Side-chain replacements in a nanobody against the molybdopterin synthase sulfur carrier subunit

The target was the molybdopterin synthase sulfur carrier subunit.

Target sequence: MKLTIKYFASIREQLERDEETVEIDARELTVDALRSTLAARDARSADALRMDRPVRAAVNLEMVTGEFVVREDSEVAFFPPVTGG

Starting nanobody, numbered sequentially along the chain: EVQLVESGGRLVRTGGSLRLSCAASGLTSRSYVISWFRQAPGKEREVVADIMRSGSMTWHADFVKGRFTISRDNAKNTVYLQMNSLKPEDTAVYYCARGRIDKGLSADHWGQGTQVTVSS

A model of the two together, with the target as the first chain:
Amino acid sequence: MKLTIKYFASIREQLERDEETVEIDARELTVDALRSTLAARDARSADALRMDRPVRAAVNLEMVTGEFVVREDSEVAFFPPVTGG
Amino acid sequence: EVQLVESGGRLVRTGGSLRLSCAASGLTSRSYVISWFRQAPGKEREVVADIMRSGSMTWHADFVKGRFTISRDNAKNTVYLQMNSLKPEDTAVYYCARGRIDKGLSADHWGQGTQVTVSS
Repeated sequence: MKLTIKYFASIREQLERDEETVEIDARELTVDALRSTLAARDARSADALRMDRPVRAAVNLEMVTGEFVVREDSEVAFFPPVTGG
Repeated sequence: EVQLVESGGRLVRTGGSLRLSCAASGLTSRSYVISWFRQAPGKEREVVADIMRSGSMTWHADFVKGRFTISRDNAKNTVYLQMNSLKPEDTAVYYCARGRIDKGLSADHWGQGTQVTVSS
């Protein structure tokens, strides 16, 4: 399946990118599984998206938990904790 | 125009409870969260909890988990923060804010704040 991934704030800064398109060899996966797949690509992604970081997610502009199932042509956004500004 | 007005802050004793209200008006159909932030003296603002426009999804920071609960009454366009088991370290000005999901949850509108003071 094809997904658009958006990165915000310190995640965007760490990865030096604000978005990318990825192809996943599956019809669906959870947000947690997607995050793990992206983190496995290189050391920078592993640090920015590490599972013990309090990263939050949205799918198609709706905030979701890591158990949410992502499908074809979805937009997934990752946010670090917000500090108020 | 978007307006957010907080109320309900007051002095309470340790172990007490308090409910804050955020009256919201002028909200659009765009996807957003309404958040509670707090700022203690000498500290930076920190996010406490947020709730989706629809009320369907909530999030709470770990330092308030089990003690604070965010909720929404869509008929009144009001977001609540129920605060239980209050501690002196919860003393802060509490702010209501709106964050757009398509802008990375950055708050684009703020209320004026309501003071919560928790005495020993």

All structures and effects on binding described here were computed, so they are plausible estimates and not measurements.

The first round tested I101M in CDR3, which was predicted to be severely damaging. Ile101 had rested against the target's Leu61 and Met63, whereas the methionine variant could not be placed reliably on the target. Both side chains are hydrophobic, which suggested that the compact, branched shape of isoleucine mattered.

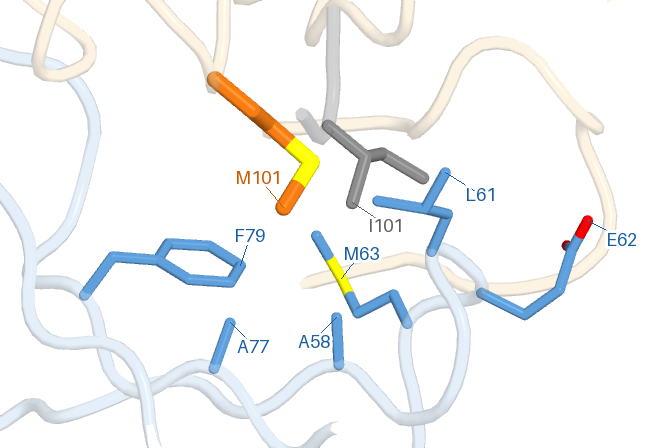
I101M near target Leu61, Met63 and Phe79, with the old side chain in gray, the new one in orange and target residues in blue. Each close-up shows one of several predicted models, with close polar atoms joined by dashes; some don't hold up in repeat predictions, and the text doesn't count them.

M57V, in CDR2, was predicted to be advantageous and became part of the working design. Met57 had touched target Met63 and Thr65, while valine kept only the contact with Met63. A short, less flexible side chain may have supplied the useful packing at a lower cost in lost motion.

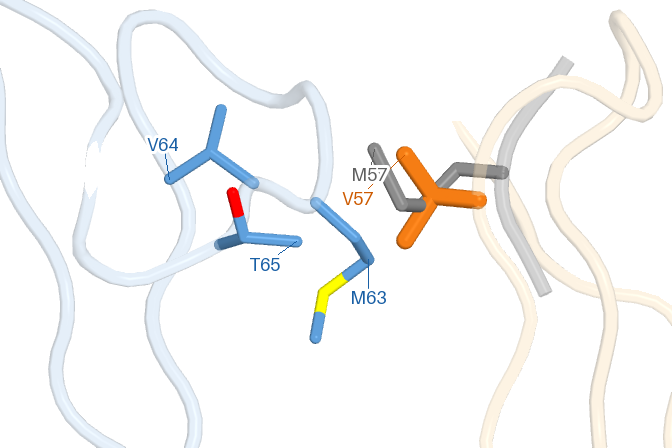
M57V beside target Met63, Val64 and Thr65.

Back in CDR3, the prediction for I101Y was strongly damaging. The packing of isoleucine on target Leu61 and Met63 gave way to an uncertain binding arrangement. Tyrosine's large ring was probably hard to fit against these two side chains.

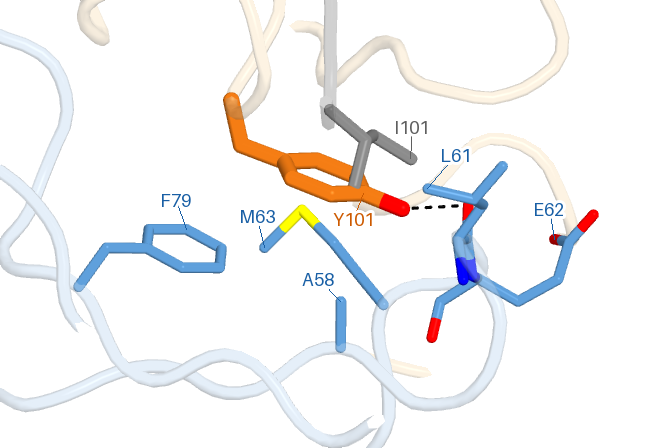
I101Y with target Ala58, Leu61, Met63 and Phe79.

G104F, further along the same loop, was also predicted to be very damaging. Gly104 had only grazed the target's Phe8 and Phe79, and with phenylalanine no dependable complex emerged. Nearby aromatic rings can look like an invitation to add another, but glycine may have allowed a close approach or a backbone turn that a side chain would obstruct.

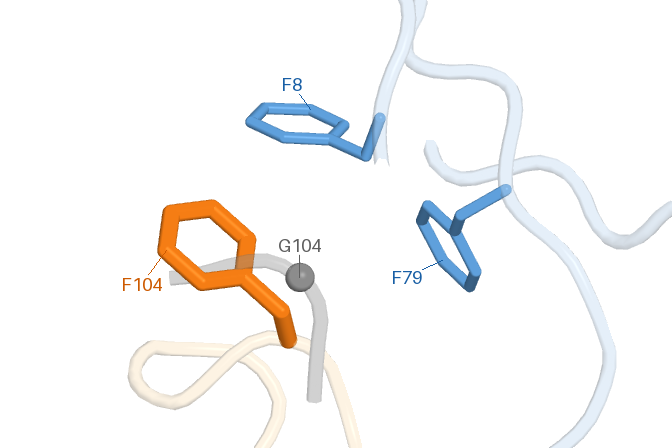
G104F near target Phe8 and Phe79.

The next round introduced I101F, with a severely damaging predicted effect. Where isoleucine had met target Leu61 and Met63, no contacts could be assigned with confidence. Phenylalanine lacks tyrosine's hydroxyl yet fared similarly, pointing to size or shape as the difficulty.

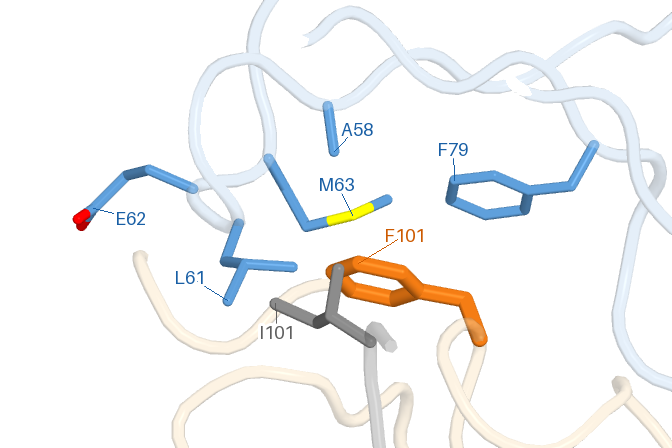
I101F alongside target Leu61, Met63 and Phe79.

I101V was predicted to be tolerated, with no clear change, and the working design kept isoleucine. Valine preserved the contacts with target Leu61 and Met63, and the binder's Leu105 gained one with target Val82. Valine and isoleucine both branch at the beta carbon, so the variants together implied a preference for a compact, branched aliphatic residue.

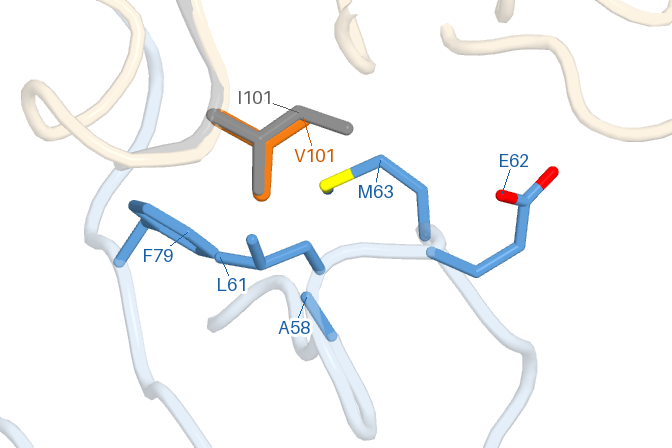
I101V among target Ala58, Leu61, Met63 and Phe79.

In CDR2, M52R was likewise predicted to be tolerated but neutral, and it was not carried forward. Met52 had lain against target Glu62 and Met63. Arginine formed a salt bridge with Glu62 and a hydrogen bond to the backbone of Met63 while still packing against that residue, which the binder's Val33 now also touched. The cost of ordering and desolvating a long, charged side chain may have offset these gains.

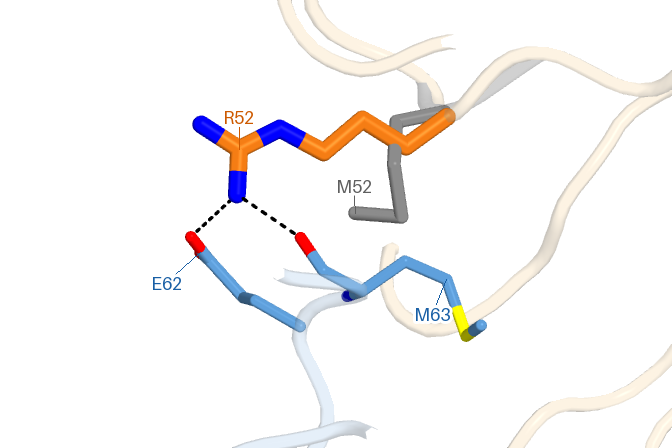
M52R next to target Glu62 and Met63.

The replacement D50W was predicted to be highly damaging. Asp50, in CDR2, had formed a salt bridge with the target's Arg56, and the tryptophan variant had no well-defined position on the target. Loss of the charge pair and the added bulk were both plausible causes, which this round could not separate.

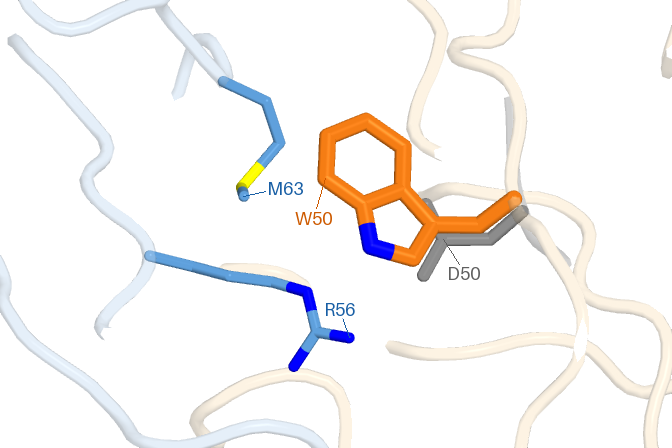
D50W near target Arg56 and Met63.

For L105I, in CDR3, the predicted effect was severely damaging. Leu105 had nestled against target Met63 and Phe79, but its isomer left the binding geometry unresolved. Moving the branch closer to the backbone presumably disturbed the fit, a reminder that leucine and isoleucine are not always interchangeable.

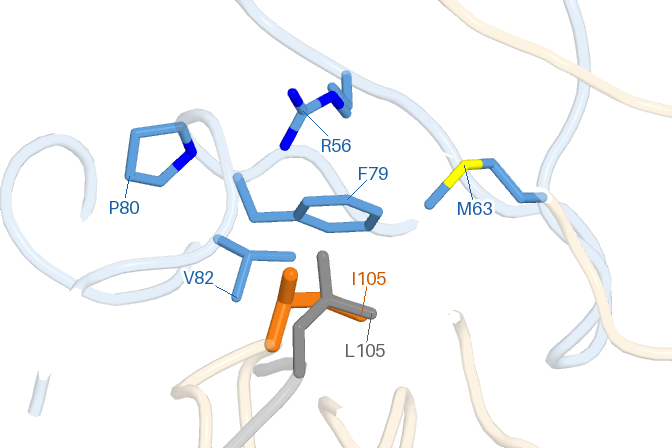
L105I with target Arg56, Met63, Phe79 and Val82.

G104T was predicted to be strongly damaging. Glycine's glancing approach to target Phe8 and Phe79 was replaced by no trustworthy arrangement. Since a small polar residue and a large aromatic one had both been costly, the position seemed to need glycine's minimal size or backbone freedom.

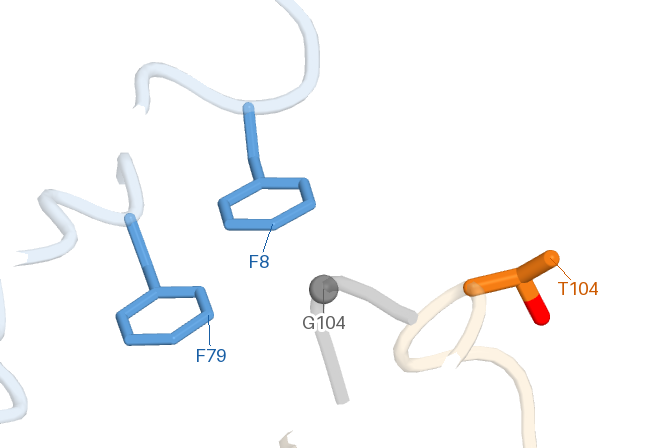
G104T, overlaid on the working design's pose, near target Phe8 and Phe79.

Another CDR3 replacement, D102M, came out as very damaging in the prediction. Asp102 had made only marginal contact with target Phe8 and Leu61, yet the methionine variant could not be positioned with confidence. The contacts did not explain so large an effect, although aspartate might have helped shape the loop.

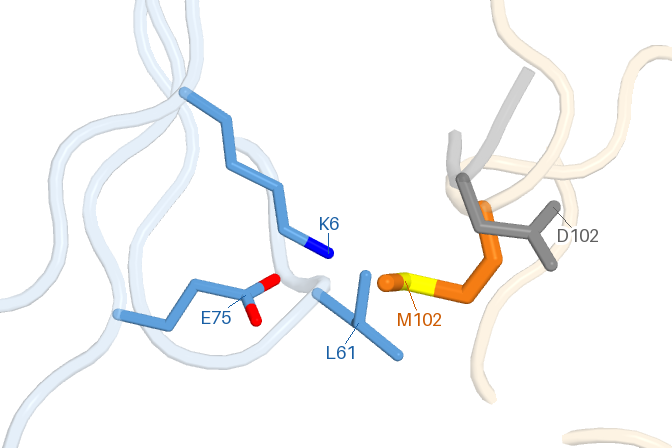
D102M, overlaid on the working design's pose, near target Lys6, Leu61 and Glu75.

L105Q was predicted to be highly damaging. Leucine's packing on target Met63 and Phe79 had no reliable counterpart in the variant. A polar amide was probably a poor match for this nonpolar patch, and together with the isoleucine result this suggested that both shape and hydrophobicity counted.

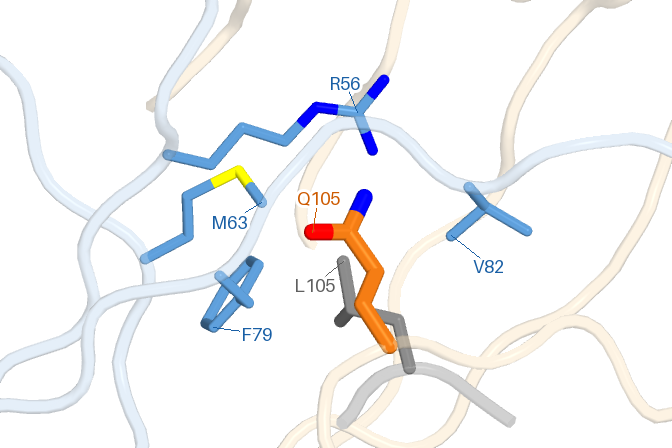
L105Q beside target Arg56, Met63, Phe79 and Val82.

W59I, in CDR2, was predicted to be damaging, though less drastically. Trp59 had lain against the target's Arg56, and with isoleucine the placement of the nanobody became doubtful. An indole ring offers arginine a broad face and a possible cation–pi interaction, which a smaller aliphatic group presumably could not replace.

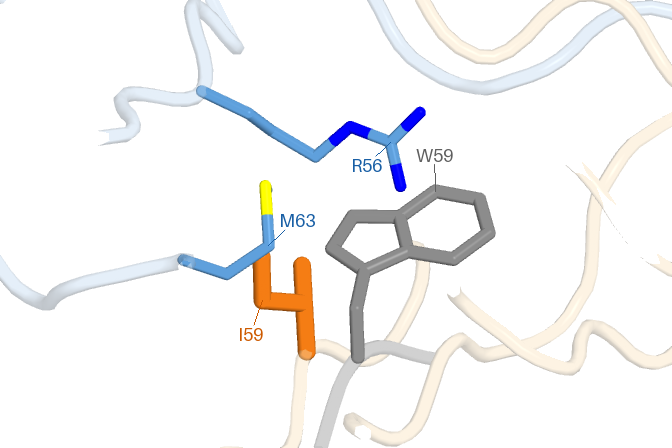
W59I near target Arg56 and Met63.

The prediction for M52N was advantageous, and it joined M57V in the working design. Methionine had packed against target Glu62 and Met63, while asparagine only brushed Met63. Elsewhere, the binder's Val33 gained contact with target Met63, and its Val57 with target Val64. The shorter residue may have let its neighbours settle closer, although the Val33 contact had also appeared with arginine without a net benefit.

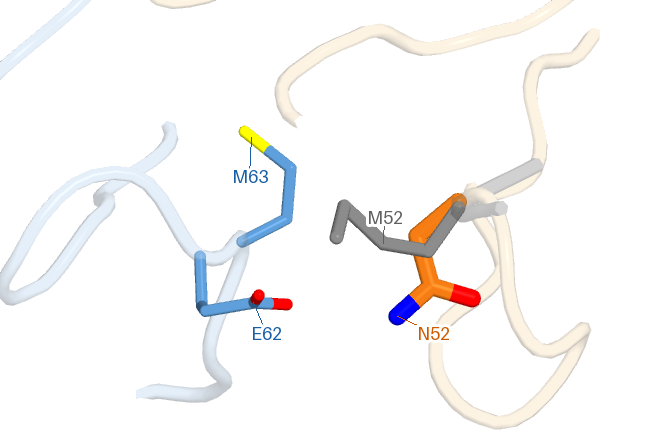
M52N alongside target Glu62 and Met63.

G99A, in CDR3, was predicted to be strongly advantageous and was kept. Gly99 had made no steady contact, and alanine itself only just reached target Val82. Other binder residues, however, gained interactions: Ser31 hydrogen-bonded to the backbone of target Leu61, framework Phe37 met target Thr83, and Asp50 packed against target Val82. Because alanine restricts backbone motion, it may have steadied the loop and improved the seating of the whole nanobody.

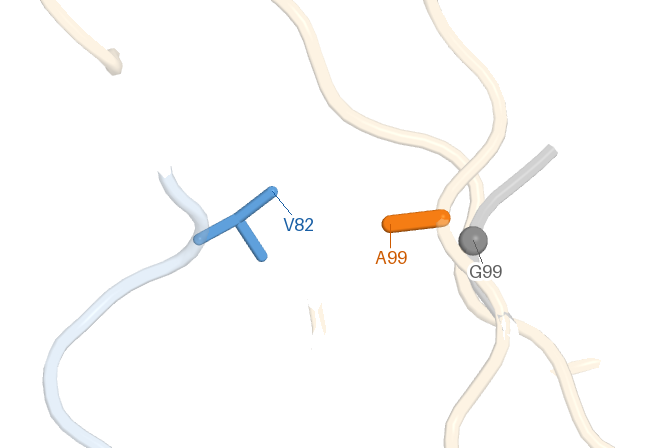
G99A next to target Val82.

In CDR1, S31F was predicted to be tolerated, leaving matters essentially unchanged, so serine stayed. The hydrogen bond to the backbone of target Leu61 was exchanged for packing against the same residue. The polar and nonpolar interactions appeared to be of similar value here.

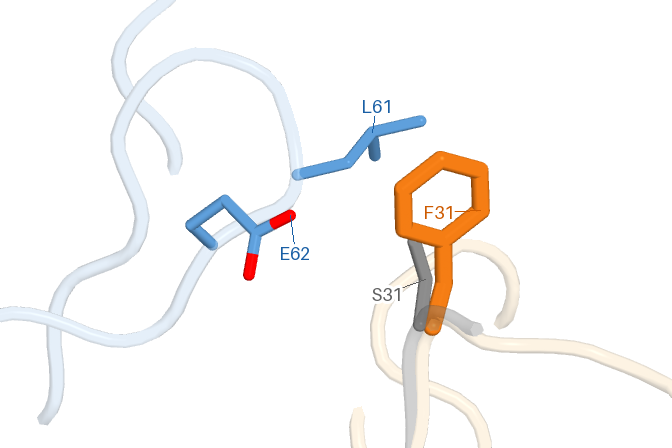
S31F beside target Leu61 and Glu62.

The best design overall carried M52N/M57V/G99A. This combination was predicted to be strongly advantageous relative to the start, and its interface was modelled with confidence.

Final sequence: EVQLVESGGRLVRTGGSLRLSCAASGLTSRSYVISWFRQAPGKEREVVADINRSGSVTWHADFVKGRFTISRDNAKNTVYLQMNSLKPEDTAVYYCARARIDKGLSADHWGQGTQVTVSS

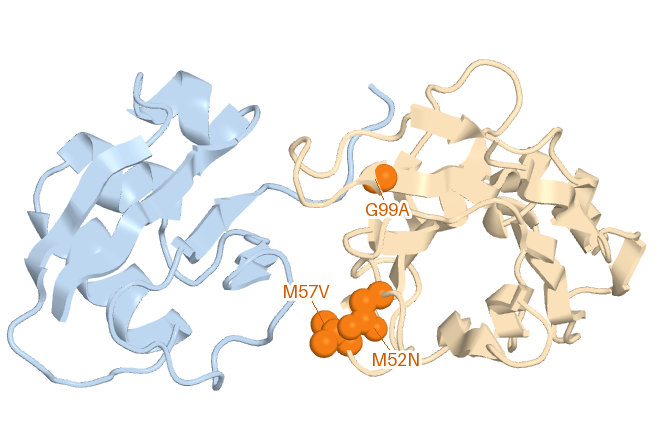
The final complex, with the target in pale blue, the binder in pale orange and the side chains of M52N/M57V/G99A as orange spheres.

Taken together, the predictions favored a binder that covered the target's Leu61, Met63 and Phe79 with closely fitting aliphatic side chains: isoleucine or valine at binder position 101 and leucine at 105, supported by valines at 33 and 57. At target Arg56, they favored the binder's Asp50 for a salt bridge and Trp59 for aromatic packing. The target's tail, from Val82 to Gly84, was held in the final model by the binder's Phe37 and Trp110 and by backbone hydrogen bonds from its Leu105 and Ala107 to target Thr83, though of these only Leu105 was varied.

Around those contacts, the predictions favored small binder residues: asparagine at 52, alanine at 99, aspartate at 102 and glycine at 104, while position 31 accepted either serine or phenylalanine. They argued against methionine or aromatic rings at 101, a side chain at 104, a change of branching or polarity at 105, and giving up Asp50, Trp59 or Asp102.